The target is the ribonuclease P protein component from Mariniphaga.

Target sequence: MDKLFSEGETFLFYPLKVVHTEISFQEPFLAKVGFAVSKKLFKRAVRRNLIKRRMREAYRLNKHLLTPDELSTKKAIFFIYVSKEVLSFKTIEKAMKKSLSSLAESINSVP

Starting minibinder: SSITVFTDEDGEVVVVVEDDDESFAEAIAKAFVRMLKAAAEEDGGEKYSRKELRKAERKMLKAVLSDEQ

The two are predicted to dock like this:
């Protein structure tokens, strides 16, 4: 196993900053995901929990854009919320769909 | 910082990060290491070495910091 982790890539579909990489696994499995909300931007736990739930639900409803088959399970993806506002589910979901579509395109293309 | 790792209903490893200190980027990098450990355990295969995990942590930290706004 020559590399634990290939060089990470980042992009932004506001309010989501996406950090992703391919990880060498011995067997294919579902994508690994992380969701991050800053206490510096949101001091109230209620606000942070709401944002985290919205990001997780947006991902859950739309993760099929990444994983139509077994080959898409070799990614680690972090979604980082970068807005100072508590944005609606619809706004977050739009960004999530764009992010997942972009990730799916990069899986199938040569850089 | 608070980092929660669990497996969802679809068998996917999920990590949730709530930074409770001054270094959000460091919390994310640590969460990435926990994600790697959980993924290796779910896979039933090889565990990452301590050296590999530290390298992964440093790389994630750099990625987060280079685009932190």
């Amino acid at each position: 196993m020559d590399k634990l982790f290939s060089e990470g890539e980042t992009f932004l579909f506001y309010p989501l900053k996406v950090v992703h990489t391919e990880i060498s696994f011995q067997e294919p499995f579902l994508a690994k995901v992380g969701f991050a909300v800053s206490k510096k931007l949101f001091k109230r736990a209620v606000r942070r929990n709401l944002i985290k739930r919205r990001m997780r639900e947006a991902y859950r409803l739309n993760k099929h854009l990444l994983t139509p088959d077994e080959l898409s399970t070799k990614k680690a993806i972090f979604f980082i919320y970068v807005s100072k506002e508590v944005l609606s589910f619809k706004t977050i979901e739009k960004a999530m769909k764009k992010s997942l579509s972009s990730l799916a395109e990069s899986i199938n293309s040569v850089p | 910082s608070s980092i929660t790792v669990f497996t969802d209903e679809d068998g996917e490893v999920v990590v949730v990060v709530e930074d409770d200190d001054e270094s959000f980027a460091e919390a994310i990098a640590k969460a990435f290491v926990r994600m790697l450990k959980a993924a290796a355990e779910e896979d039933g295969g090889e565990k990452y070495s301590r050296k590999e995990l530290r390298k992964a942590e440093r790389k994630m930290l750099k990625a987060v910091l280079s685009d932190e706004q």

All structures and binding outcomes here were predicted from models of the interface, not measured.

## Mutant 1: E18Q, F24T, E68R

The binder's Glu18 formed salt bridges with the target's Arg48 and Lys52, Phe24 lay against target residues Ala36, Val37, Ser38 and Ile80, and Glu68 grazed Lys17. The mutant scored far below the starting design and had no reliable pose. Losing a charge and a large hydrophobic side chain could each have hurt.

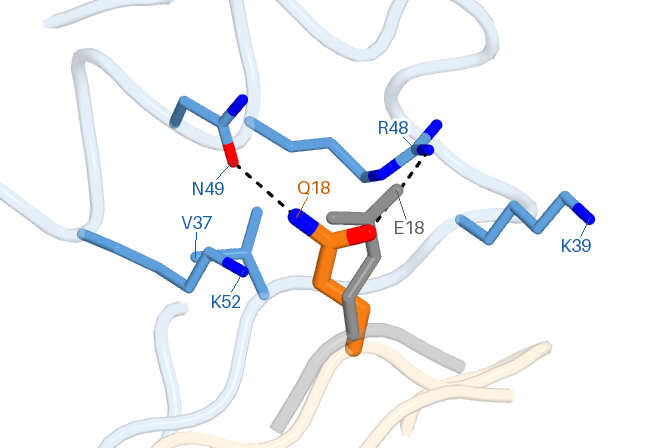
E18Q near the target's Arg48 and Lys52, with the old side chain gray, the new one orange and target residues blue. These views use one predicted model apiece and draw its polar contacts as dashes; some don't hold up in repeat predictions, and the text doesn't count them.

## Mutant 2: F24M

Here only the binder's Phe24, on the first helix, changed. Predicted affinity increased greatly, making this the best design so far. Met24 kept the target's Ala36, Val37 and Ser38 but left Ile80, while the binder's Asp19 and Glu22 reached the target's Lys40. A flexible side chain may have let the neighbouring loop settle closer.

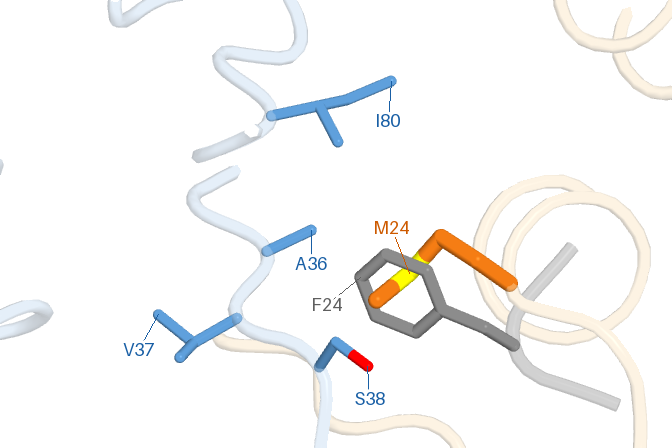
F24M beside the target's Ala36, Val37, Ser38 and Ile80.

## Mutant 3: E18D, D43V, E52L

Besides the salt-bridging Glu18, this changed the binder's Asp43 and Glu52, which only brushed the target near Glu27 and Leu4 respectively. The modelled interaction got much weaker, and no dependable pose emerged. Shortening Glu18 was a plausible cause, as it had the most contact to lose.

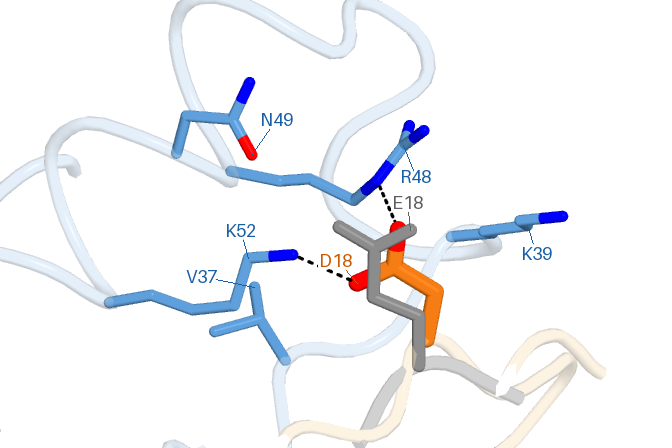
E18D near the target's Lys39, Arg48 and Lys52.

## Mutant 4: M35Q

The binder's Met35 nestled against the target's Lys32, Val33, Ala76 and Phe78. By the model, the mutant was far less likely to bind. Gln35 only skimmed the target's Leu30 and Ala31, and the binder's Val13 lost its backbone hydrogen bond to Val33. A polar amide probably suited this greasy patch poorly.

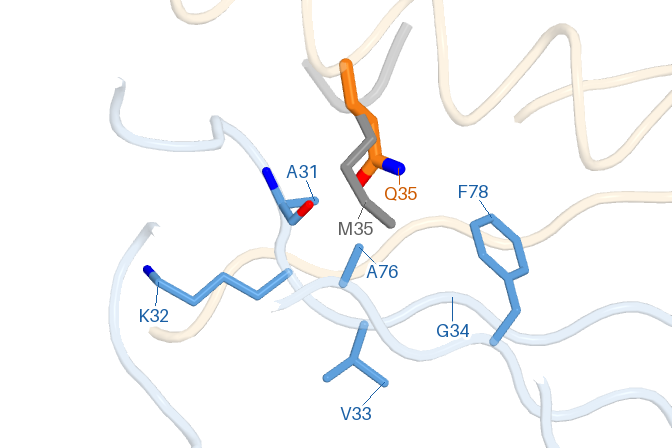
M35Q among the target's Lys32, Val33, Ala76 and Phe78.

## Mutant 5: F6E, I28S, A31E

The binder's Phe6 rested on the target's Arg56, while Ile28 and Ala31 covered the target's Phe78. Predicted affinity fell sharply, and the model could not place the binder with confidence. Polar groups facing Phe78 were a likely problem, though no mutation was isolated.

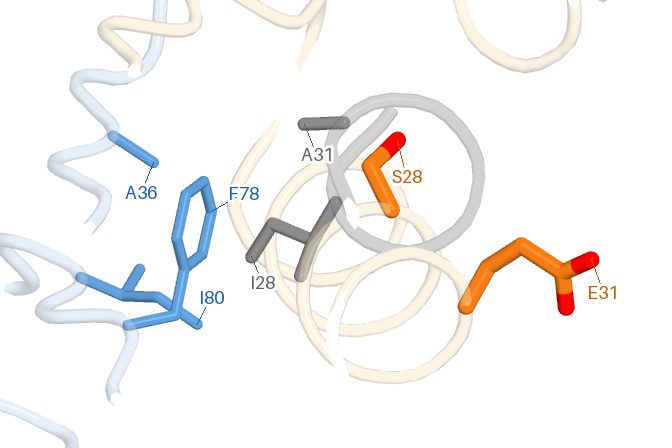
I28S and A31E near the target's Ala36, Phe78 and Ile80.

## Mutant 6: E18D

Alone, this mutation shortened the binder's Glu18, which touched the target's Lys39 and paired with Arg48 and Lys52. It scored far below the best design so far. Asp18 retained the salt bridges but no longer touched Lys39, and the binder's Asp19 left the target's Lys40. Reach apparently mattered as well as charge.

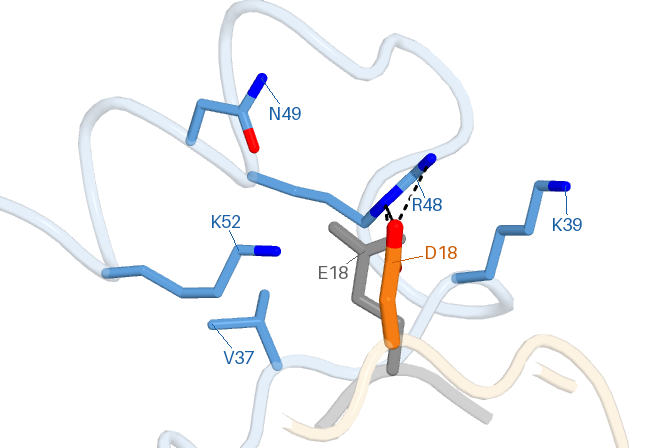
E18D with the target's Lys39, Arg48 and Lys52.

## Mutant 7: E12I, M35R, V64N

The binder's Glu12 bonded to the target's Tyr59 and Lys63, Met35 sat against Phe78, and Val64 contacted Lys17 and Val19. The modelled interaction became far weaker, with no trustworthy pose. Arg35 would have put a charge in the patch that had disfavoured glutamine, though the other mutations may have contributed.

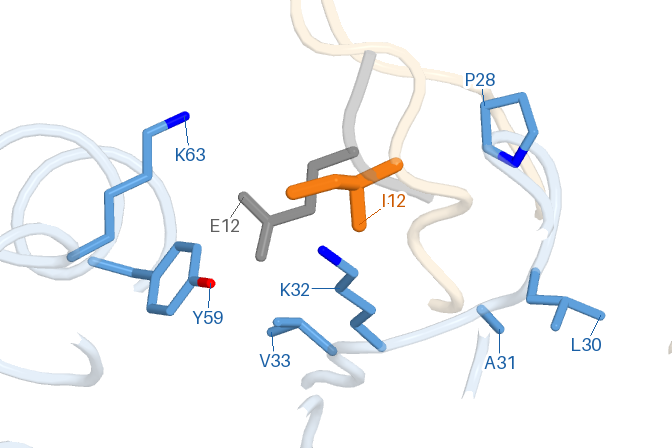
E12I near the target's Leu30, Tyr59 and Lys63.

## Mutant 8: D43A, E52G, K55V

The binder's Asp43 and Glu52 touched the target only lightly, and Lys55 had no lasting contact. Predicted affinity decreased steeply. The pose shifted, and the binder's Val13 lost its backbone bond to the target's Val33. The old contacts did not explain this, but glycine and valine may have destabilised the second helix.

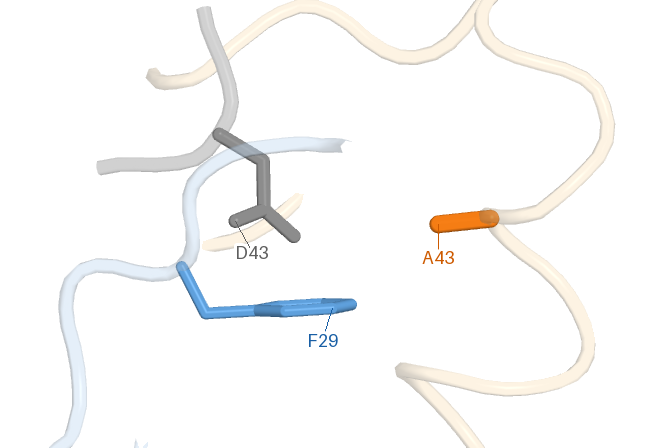
D43A near the target's Phe29, with the old binder laid onto the new pose.

## Mutant 9: V16E, K55R, A63L

The binder's Val16 leaned on the target's Lys52, Lys55 made no stable contact, and Ala63 grazed the target's Thr10 and Val19. The modelled interaction got stronger, and these mutations were carried forward. Glu16 formed salt bridges with the target's Lys52 and Arg56, Leu63 spread across Gly8, Glu9, Thr10 and Val19, and Arg55 brushed Asp2. Both charge pairing and fuller packing could have helped.

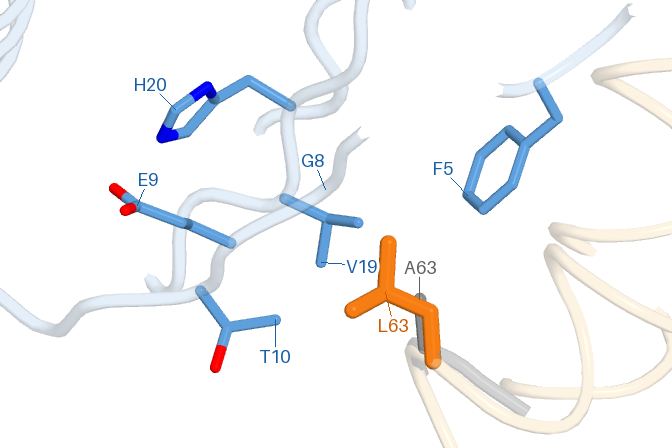
A63L beside the target's Gly8, Glu9, Thr10 and Val19.

## Mutant 10: V17P, M24F, D43E

The binder's Val17 made backbone hydrogen bonds with the target's Phe35 and Val37, Met24 covered Ala36 through Ser38, and Asp43 skimmed Gln26 and Glu27. The model made this mutant much less likely to bind. Pro17 lost contact, and the pose moved so that the binder's first strand paired with the target's Phe35. Proline lacks a backbone NH and probably broke the original pairing, while restoring Phe24 may have added to the cost.

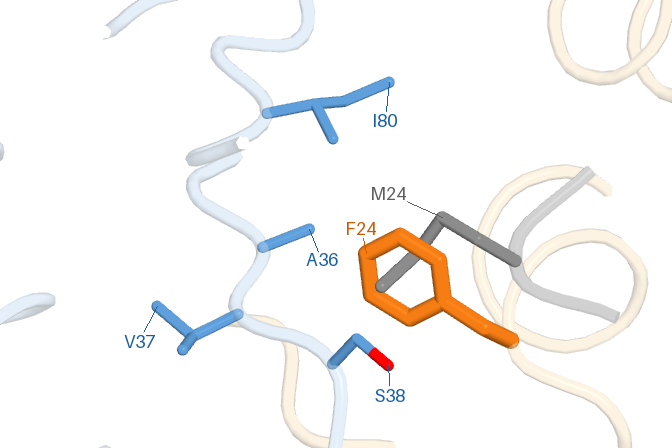
M24F beside the target's Ala36, Val37, Ser38 and Ile80.

## Mutant 11: S2N, I28V, K59L

The binder's Ser2 had no persistent contact, Ile28 lay on the target's Phe78 and Ile80, and Lys59 lay on Phe5. Predicted affinity increased, and this became the best design so far. Val28 and Leu59 kept those partners, and Asn2 grazed the target's Lys39. The binder's Met24 now reached the target's Ile80, and Leu36 reached Phe5, suggesting snugger hydrophobic packing from the combination.

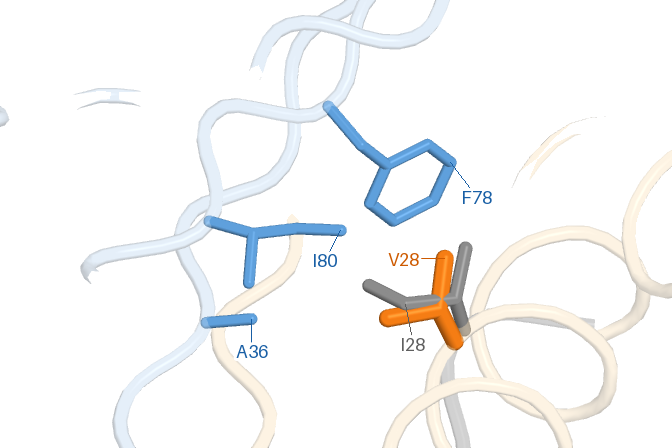
I28V near the target's Ala36, Phe78 and Ile80.

## Mutant 12: V14Y, E18D, D67A

The binder's Val14 touched the target's Val33 and Phe35, Glu18 reached Lys39, Arg48 and Lys52, and Asp67 rested on Thr10 and Lys17. The mutant scored far below the best design so far. Tyr14 added the target's Tyr59, but Asp18 missed Lys39, and the binder's Phe6 lost its contact with Arg56. E18D was a likely contributor, given its effect alone.

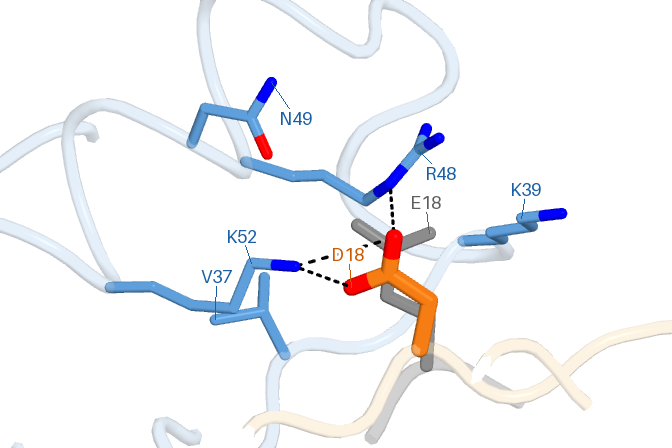
E18D facing the target's Lys39, Arg48 and Lys52.

## Mutant 13: E12D, V13I, M35F

The binder's Glu12 engaged the target's Leu30 and Lys32, Val13 brushed Lys32 and Val33, and Met35 pressed on Lys32, Val33 and Phe78. The modelled interaction weakened. Asp12 switched to the target's Lys63, Ile13 gained a backbone bond to Val33, and the binder's new Phe35 kept methionine's partners. The shorter acid or the stiffer ring may have fitted less well.

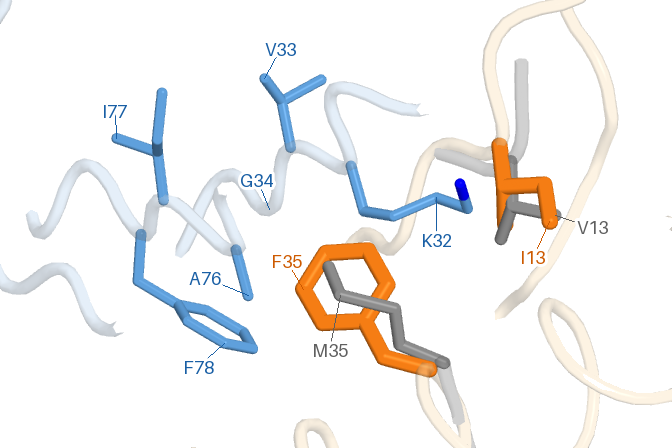
M35F and V13I near the target's Lys32, Val33 and Phe78.

## Mutant 14: F6V, E12F, L36I

The binder's Phe6 lay along the target's Arg56, Glu12 bonded to Leu30 and Lys32, and Leu36 touched Phe5 and Ile23. This mutant was less likely to bind, by the model. Val6 lost the target, Phe12 kept only nonpolar contact with Leu30, and Ile36 missed Phe5. Any of these losses could have mattered.

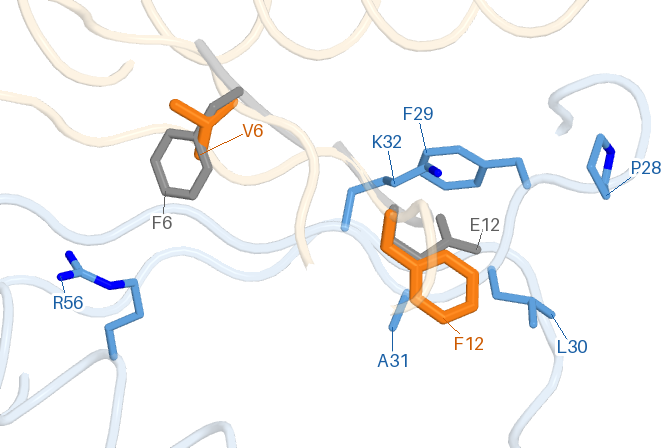
E12F and F6V near the target's Leu30, Lys32 and Arg56.

## Mutant 15: D67A

The binder's Asp67 sat against the target's Thr10 and Lys17. Predicted affinity stayed about the same, and the mutation was not kept. Ala67 touched the same residues and made a backbone hydrogen bond to Lys17, so the acid seemed dispensable.

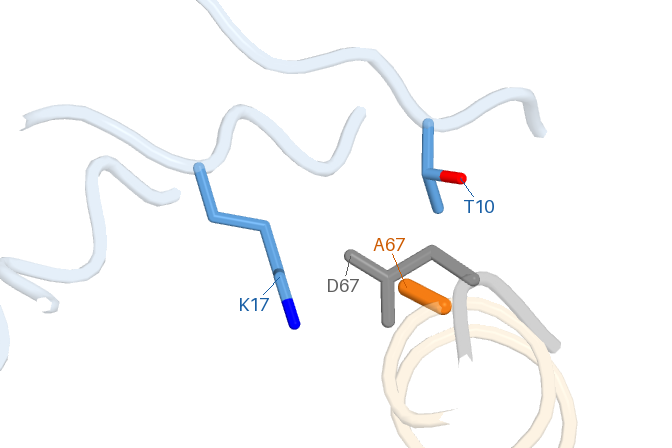
D67A beside the target's Thr10 and Lys17.

## Mutant 16: E12N, E18D, D67A

The binder's Glu12 paired with the target's Lys32, Glu18 spanned Lys39, Arg48 and Lys52, and Asp67 met Thr10 and Lys17. Predicted affinity decreased. Asn12 lost the salt bridge, Asp18 again missed Lys39, and Ala67 kept only Thr10. Since D67A alone was neutral, the glutamate replacements were the likelier causes.

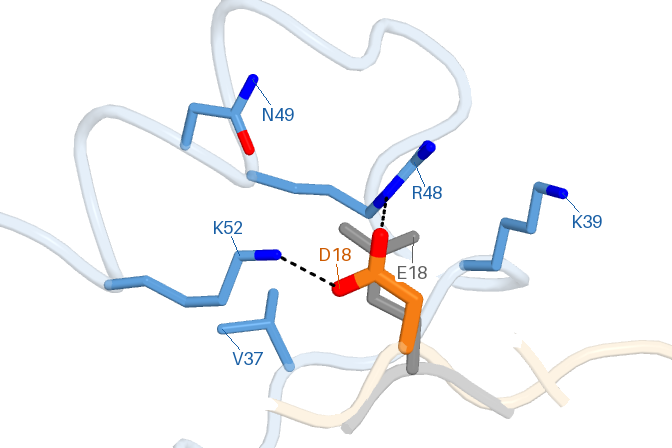
E18D beside the target's Lys39, Arg48 and Lys52.

## What the target wants

Mutant 11 was the best design overall, scoring far above the start with a confidently predicted interface. It carried S2N, V16E, F24M, I28V, K55R, K59L and A63L.

Final sequence: SNITVFTDEDGEVVVEVEDDDESMAEAVAKAFVRMLKAAAEEDGGEKYSRKELRRAERLMLKLVLSDEQ

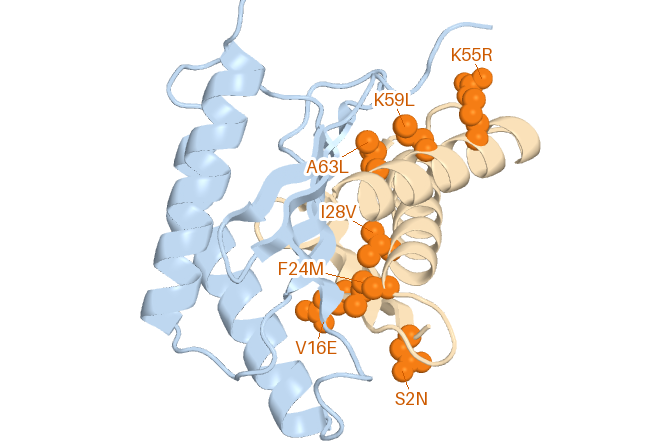
The final complex, with the target pale blue, the binder pale orange and side chains that differ from the start as orange spheres.

The predictions favour a binder strand whose Val15 and Val17 pair, backbone to backbone, with the target's Val33, Phe35 and Val37. They also favour long acidic side chains along it: Glu18 for the target's Arg48 and Lys52, and probably Glu16 for Lys52 and Arg56 and Glu12 for Lys32.

On the helices, they favour hydrophobic side chains. The binder's Met24 was preferred to phenylalanine against the target's Ala36 through Ser38, and Val28, Ala31, Phe32 and Met35 covered the target's Phe78. The binder's Leu59 and Leu63, facing the target's Phe5 and Val19, arrived with other mutations, so their individual value is less certain.

The clearest changes to avoid are aspartate at binder position 18 and glutamine at 35. Combined mutants also argue against other polar residues facing the target's Phe78, proline in the pairing strand and glycine in the second helix.